Substitutions in a minibinder against GTP cyclohydrolase 1

The target is GTP cyclohydrolase 1 from Deinococcus radiodurans. Its site combines a hydrophobic helical surface, edged with charged residues, and neighboring strands that carry tyrosines.

Target sequence: MPQARGEGATPPTSLPNPSLKGVPLPDNPNNLEPLTREWLAAIGEDPDREGLQRTPQRVAKAWAYMTEGYGQTLAQVVGEGVFAAEGSEMVIVKDIEFYSMCEHHMLPFYGRAHVAYIPGTRILGLSKFARIVDLYSRRLQVQERITTQVADAVEELLAPKGVAVLMEGIHLCMAMRGVQKQNSSTTTSAMRGLFRSDPRTRAEFMSAVQGTLRGR

Starting design: GRTRGLSLRERLEYLERLAQRYDIADPEGFEAALQIASLMVIANYLDGEDVADAEEFLEREARRFSR

Structure prediction before any mutation:
């Protein structure tokens, strides 16, 4: 039974779980302008001063952008992008930029994702991998969860012989702590099927993406 | 600085470097300012504008929390 219900902001009208039954959905769920004005005041600013007059509208727009994944589904972002496979060669899509918000600090973390799979009967259009990464990144998140969700999505779409996802992220909260250098990064991975069970397959992937990481 | 042509990643890296010019004495108090400045940077990117507003805001707040 598919678990599409766990992907966030999808309206509940077609789901078996009655999470919002009886509660009307807001007309504009990402309208944060009045809240941003209060936020500015709470930190000691004057939200009416000239330099901040556009800030509430712009911050609300930025939040809408950074949380847009809640309103999307895997099917929507993939569209008609699944095709019959004609071969079984490993496909690697490297250097997918991602931007997300840390659920602990509500500060951006960002970096690059690398997604690989070995086809079974189906393949995915190459442009769709970035859209899948965005689907799970444009949320309040933890980097490991994005990595796992992307791997799960590719498995669900393609039933591949294997999936590998590697993400390297820089977290803005580290700049405030002074504990680590500015360019330090956090690496997370998910390996499925042949990438988990066959060290040669895993090594081929790692060699391809390590060259990119070292060449940053 | 002229940042209109930079990617979102480059803009966020710039904001990080800007914050690091200050010796922040109260990082917990500064965290909210950094949150707001980062969202301003994202908004400037989406609008195709430079980061001047975010830069001014962050520097103003960083000075408040540096003592």
């Amino acid at each position: 039974m598919p678990q599409a219900r766990g992907e966030g902001a999808t309206p509940p009208t077609s789901l078996p779980n009655p999470s919002l039954k009886g509660v009307p959905l807001p007309d504009n769920p990402n309208n944060l302008e009045p809240l941003t004005r209060e936020w500015l005041a709470a930190i000691g600013e004057d939200p009416d001063r000239e330099g901040l007059q556009r800030t509430p509208q712009r911050v609300a727009k930025a939040w809408a952008y950074m949380t847009e994944g809640y309103g999307q589904t895997l099917a929507q972002v993939v569209g008609e992008g699944v095709f019959a496979a004609e071969g079984s060669e490993m496909v690697i899509v490297k250097d997918i930029e991602f931007y997300s918000m840390c659920e602990h600090h509500m500060l951006p973390f960002y970096g690059r994702a690398h997604v690989a799979y070995i086809p079974g009967t189906r393949i995915l259009g190459l442009s769709k991998f970035a859209r899948i990464v965005d689907l799970y990144s444009r949320r309040l998140q933890v980097q490991e969860r994005i990595t796992t969700q992307v791997a799960d999505a590719v498995e669900e779409l393609l039933a591949p012989k294997g999936v590998a996802v590697l993400m390297e992220g820089i977290h803005l909260c580290m700049a405030m702590r002074g504990v680590q250098k500015q360019n330090s990064s956090t690496t997370t991975s998910a390996m499925r099927g042949l990438f988990r069970s066959d060290p040669r397959t895993r090594a081929e992937f790692m060699s391809a993406v390590q060259g990119t990481l070292r060449g940053r | 600085g002229r940042t209109r042509g930079l990617s979102l990643r480059e803009r966020l890296e710039y904001l990080e470097r800007l914050a690091q010019r200050y010796d922040i004495a109260d990082p917990e108090g500064f965290e909210a300012a950094l949150q707001i400045a980062s969202l301003m940077v994202i908004a400037n990117y989406l609008d195709g504008e430079d980061v001047a507003d975010a830069e001014e805001f962050l520097e103003r707040e960083a000075r408040r929390f540096s003592r």

The binder has 67 residues in three helices. The first lies against target Y99 and Y110, the second crosses the surface around target W39, A62 and L107, and the third sits near target E45. All structures and binding effects here come from computation, not experiment.

The first mutant changes R to I at position 9 and P to M at position 27. Binder R9 forms a salt bridge with target E97 and a backbone hydrogen bond to Y99, while binder P27 grazes target M176. Predicted binding is essentially unchanged, so the starting design stays. Binder I9 packs against the strands without either bond and M27 meets target M176, so gains may offset losses.

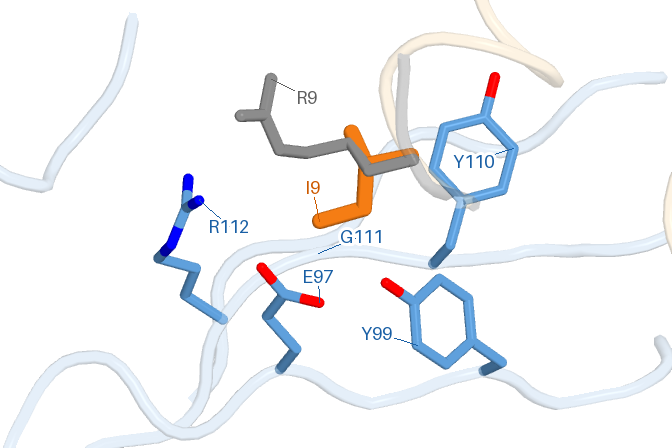
R to I at position 9 near target E97, Y99 and Y110, with the old side chain gray, the new one orange and target residues blue. Each close-up shows one of several predicted models, with close polar atoms joined by dashes; some don't hold up in repeat predictions, and the text doesn't count them.

The next substitution is R to W at position 9, where arginine lies against target Y99 and Y110, near the like-charged R112. This mutant is predicted to bind slightly more tightly and becomes the best design so far. Tryptophan keeps the backbone bond and adds target G111, R112 and I170. Broader packing without charge repulsion probably outweighs the lost salt bridge.

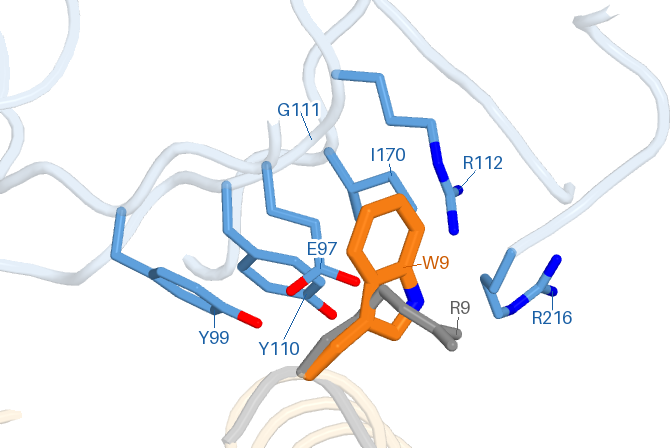
R to W at position 9, with target Y99, Y110, R112 and I170.

L to F at position 12 comes with I to F at position 36. The leucine touches target Y99, P108 and Y110, and the isoleucine target W39 and L40. The modelled interface deteriorates, and neither is kept. Both rings reach more of the target, including L172 and I43, so contacts alone do not explain the loss; the extra bulk may fit poorly.

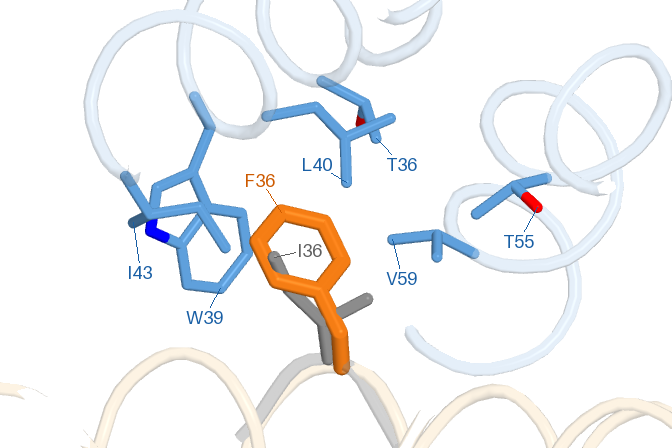
I to F at position 36, with target W39, L40, I43 and V59.

Another mutant changes Q to E at position 20, which touches target A175, and L to R at position 34, which lies against target L107 and M176. It comes out far behind in the prediction and is dropped. Binder E20 scarcely reaches the target, while R34 keeps leucine's partners and bonds to the target L172 backbone. Charge in this hydrophobic patch may be costly, though neither substitution is isolated.

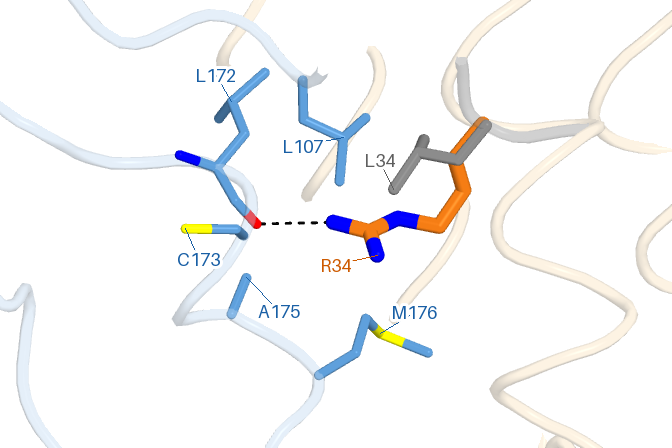
L to R at position 34, with target L107, L172 and M176.

W to V at position 9 replaces the ring spanning target Y99, Y110, G111, R112 and I170. It is expected to reduce affinity, so tryptophan stays. Valine touches only the two tyrosines and lacks the backbone bond, suggesting that it is too short to cover this surface.

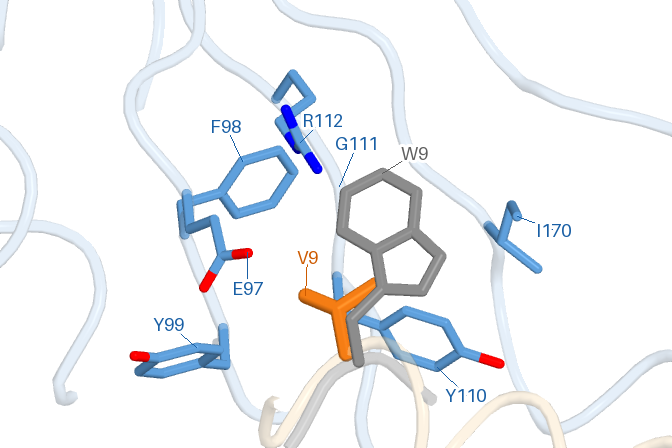
W to V at position 9, with target Y99, Y110, R112 and I170.

E to M at position 31 is paired with L to M at position 34. The glutamate touches target M176 and forms a salt bridge with R177; the leucine touches target L107 and M176. The prediction hardly moves, and neither is retained. Binder M31 shifts to target H105 and L107, while binder M34 keeps leucine's partners, apparently serving as a similar hydrophobic filler.

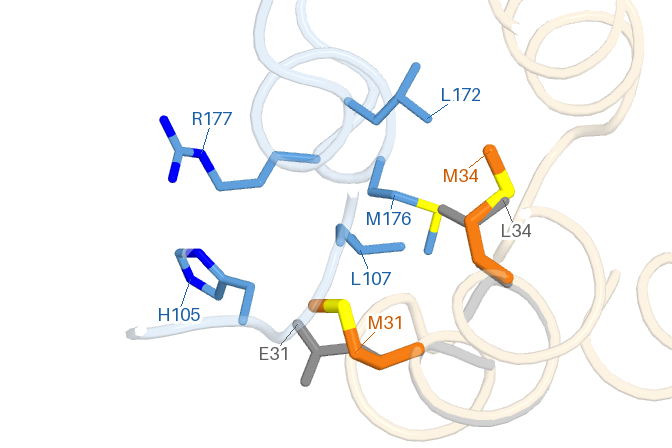
E to M at position 31 and L to M at position 34, with target H105, L107, M176 and R177.

I to M at position 42 alters a second-helix residue resting on target A62 and M66. The mutant is predicted to bind much more weakly and is discarded. Methionine keeps target M66 but trades A62 for P108. The branched shape of isoleucine therefore seems to matter beyond its hydrophobicity.

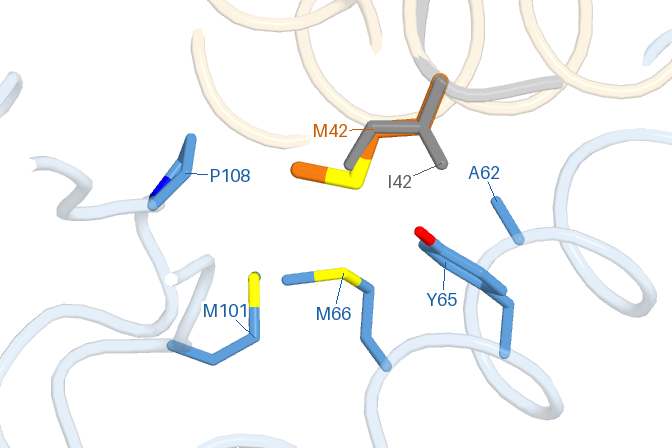
I to M at position 42, with target A62, M66 and P108.

Next, E to W at position 13 joins Q to F at position 35. The glutamate touches target Y110; the glutamine contacts target W39, M106 and L107 and hydrogen-bonds to the H105 backbone. The pair is expected to hurt greatly and is not kept. Binder W13 reaches target I170 as binder W9 loses that contact and others, and binder F35 gains target W63 and M101 but forfeits the hydrogen bond. Competing tryptophans or the missing bond could be responsible.

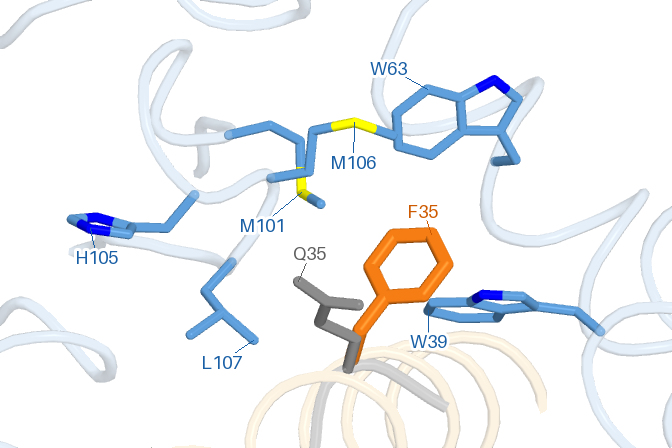
Q to F at position 35, with target W39, W63, M101 and H105.

W to M at position 9 accompanies E to F at position 16. The tryptophan covers the strands around target Y110, and the glutamate touches target L172. This mutant comes out slightly ahead in the prediction, and both substitutions are carried forward. Binder M9 preserves the backbone bond and most strand contacts, while F16 covers target I170, L172, M174 and A175. A ring plausibly suits that nonpolar patch, but the credit cannot be divided.

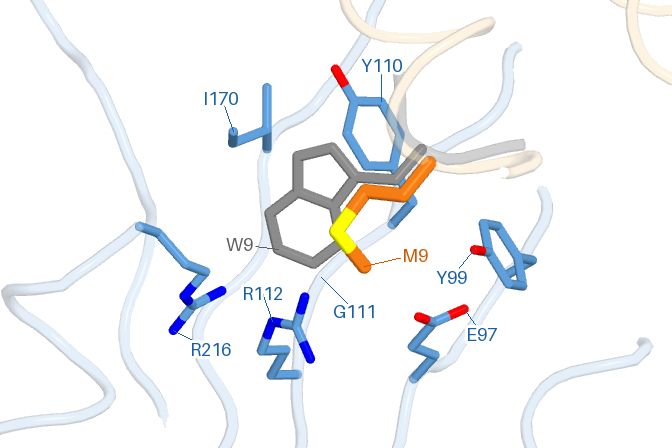
W to M at position 9, with target E97, Y99, Y110 and R112.

P to I at position 27 and A to V at position 32 alter marginal contacts, the first with target M176 and the second with target W39 and I43. Predicted affinity stays level, and neither is adopted. Valine now packs against both partners while isoleucine remains peripheral. Polar contacts to target R58 are lost elsewhere, possibly cancelling any gain.

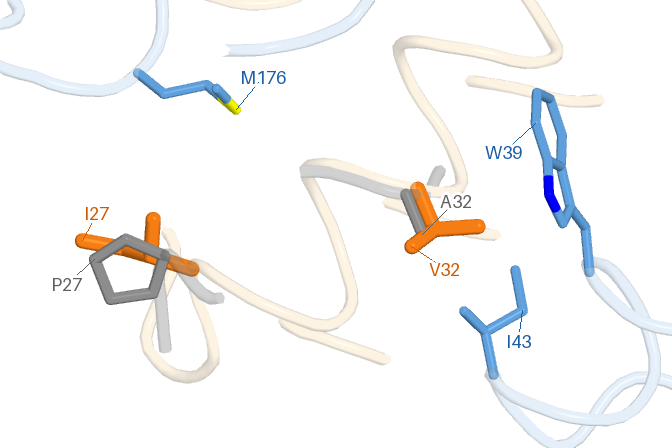
A to V at position 32 and P to I at position 27, with target W39, I43 and M176.

The following mutant has E to D at position 13, which hydrogen-bonds to target Y110, and I to V at position 24, a loop residue without lasting target contact. The modelled interface improves slightly, making this the best design so far. Binder D13 and L12 both gain backbone hydrogen bonds to target Y110, while binder V24 stays clear. The first helix may sit more snugly, although the effects are not separated.

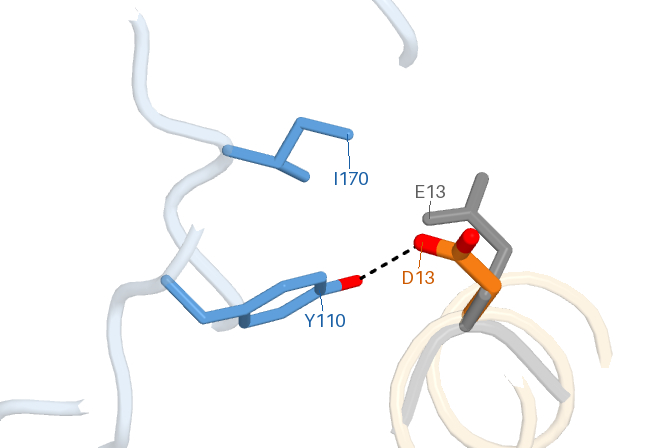
E to D at position 13, with target Y110 and I170.

L to V at position 12 is combined with Q to F at position 35. The leucine contacts target Y99, P108 and Y110, and the glutamine bonds to the target H105 backbone. Together they are expected to reduce affinity sharply, and both are dropped. Valine retains only target Y110, and phenylalanine again exchanges a hydrogen bond for packing. Two large losses now share binder F35, which implicates it without proving the case.

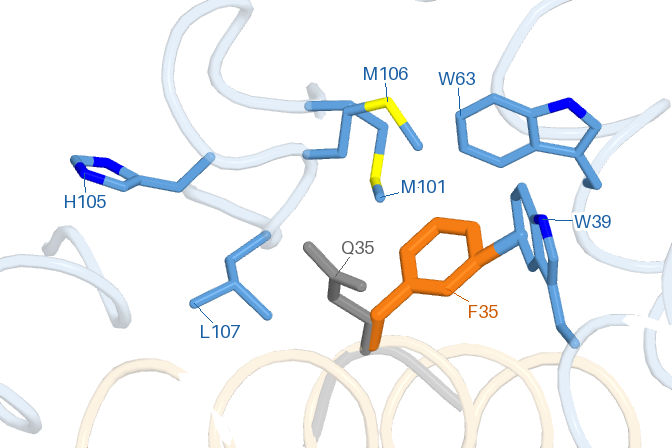
Q to F at position 35, with target W63, H105, M106 and L107.

L to D at position 39 comes with R to A at position 60. The leucine sits among target W39, V59, A62 and W63, and the arginine forms a salt bridge with target E45. The mutant is predicted to bind more weakly and is set aside. Aspartate hydrogen-bonds to target W63 but loses W39, and alanine makes no lasting contact. Burying a charge is the likelier cost.

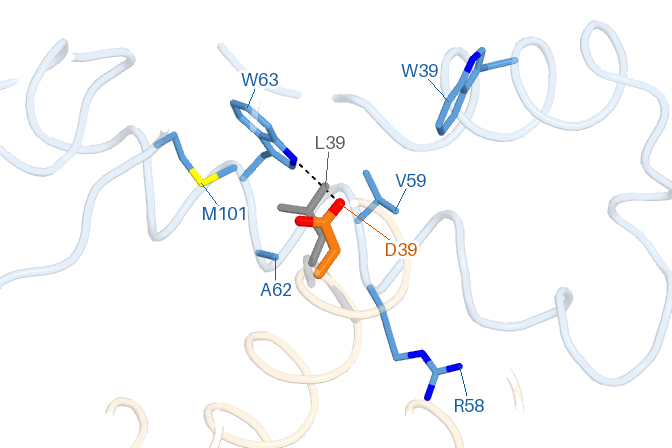
L to D at position 39, with target W39, V59, A62 and W63.

Another mutant changes F to H at position 16, on the patch around target L172, and E to A at position 28, which has no stable target partner. Computed binding is about the same, and neither is kept. Histidine retains target I170, L172 and A175 but not M174, while alanine stays clear. A smaller, more polar ring appears tolerable.

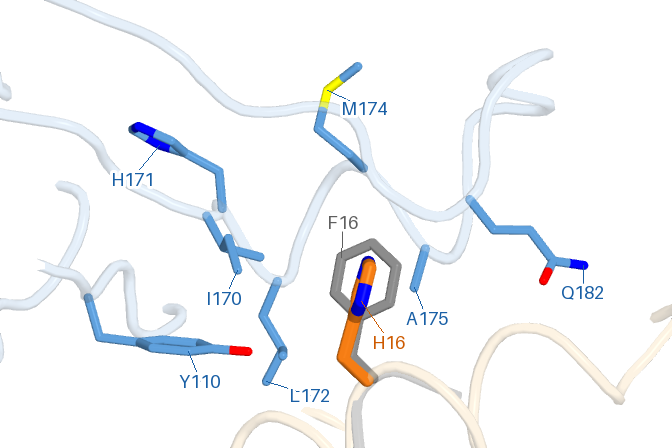
F to H at position 16, with target I170, L172, M174 and A175.

Y to R at position 14 is paired with E to L at position 61. The tyrosine makes no persistent target contact, and the glutamate lies against the like-charged target E45. The pair is expected to enhance affinity and gives the best design so far. Binder L61 packs against target I43 and E45, while binder R14 stays off the interface. Replacing repulsion with packing is the likely reason, though position 14 could contribute indirectly.

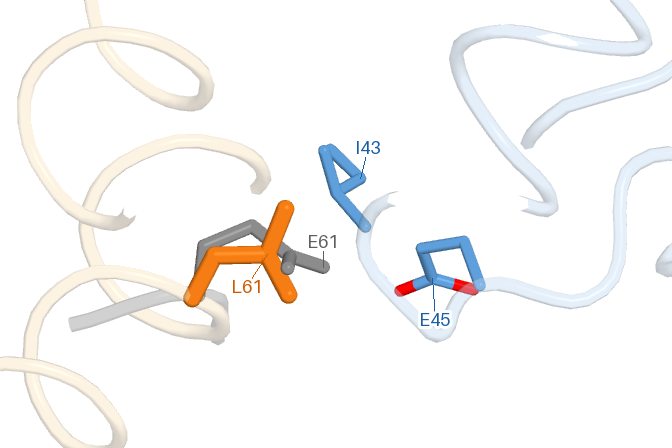
E to L at position 61, with target I43 and E45.

R to E at position 60 reverses a charge that pairs with target E45 and lies near target R49. The modelled interface is about as good as before, and arginine stays. Glutamate only brushes target E45, suggesting that the salt bridge adds little, perhaps because the nearby positive charge offsets it.

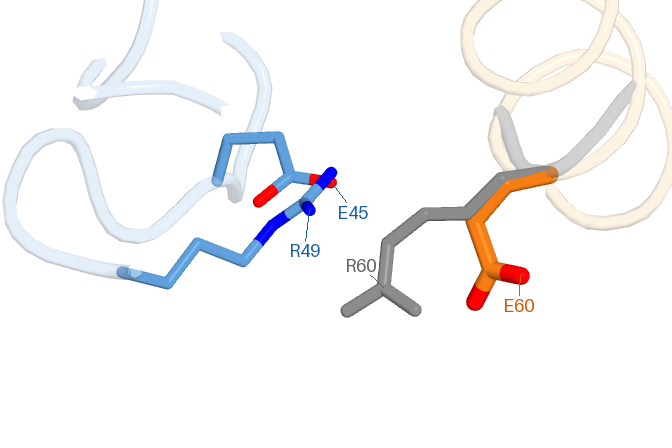
R to E at position 60, with target E45 and R49.

D to K at position 13 replaces the aspartate hydrogen-bonded to target Y110. The prediction shows no clear change, so aspartate remains. Lysine still rests on the tyrosine, but the hydrogen bonds from binder positions 12 and 13 disappear. They seem dispensable, or are offset by a new salt bridge from binder D53 to target R58.

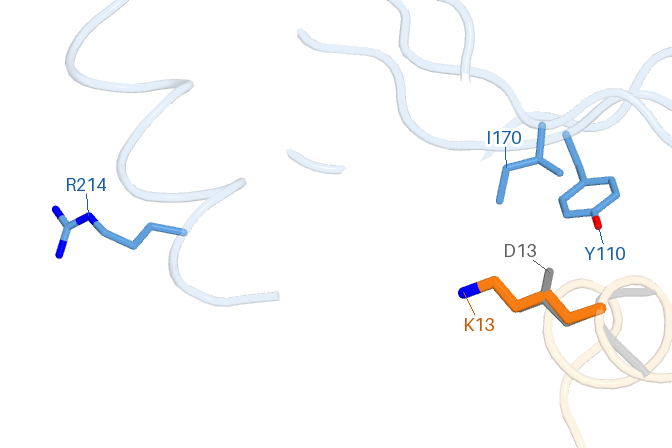
D to K at position 13, with target Y110, I170 and R214.

The best design overall carries M9, D13, R14, F16, V24 and L61. It comes out far ahead of the start in the prediction, and its interface is modelled with confidence.

Final design: GRTRGLSLMERLDRLFRLAQRYDVADPEGFEAALQIASLMVIANYLDGEDVADAEEFLERLARRFSR

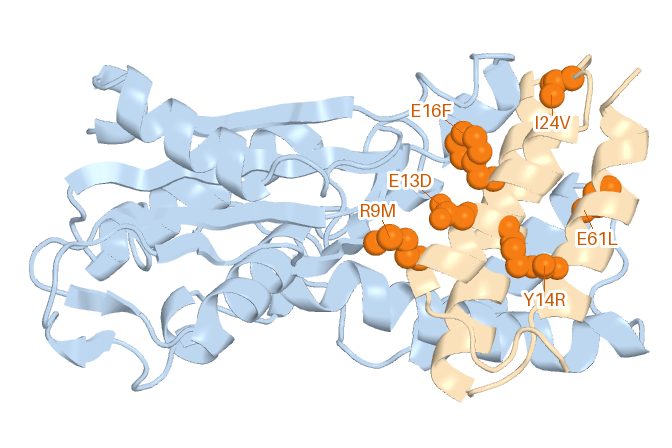
The final complex, with the target pale blue, the binder pale orange and side chains that differ from the start as orange spheres.

The predictions favor a binder whose second helix fits the target's hydrophobic surface closely, with leucine or methionine at position 34, isoleucine at 36 and 42, and leucine at 39. Among these, binder Q35 supplies a hydrogen bond to the target H105 backbone. At the edge, binder D47 and E49 pair with the basic target residues R54, R58 and K61, although no substitution tests them.

On the first helix, the predictions favor a large or long uncharged side chain at position 9 over target Y99 and Y110, leucine at 12, and probably a ring at 16 against target L172. On the third, they favor leucine over glutamate at 61, beside target E45. Binder positions 13 and 60 tolerate either charge. Single substitutions argue against valine at 9 and methionine at 42. Paired substitutions argue, less directly, against charge at 34 or 39, phenylalanine at 35 or 36, and a larger or smaller side chain at 12.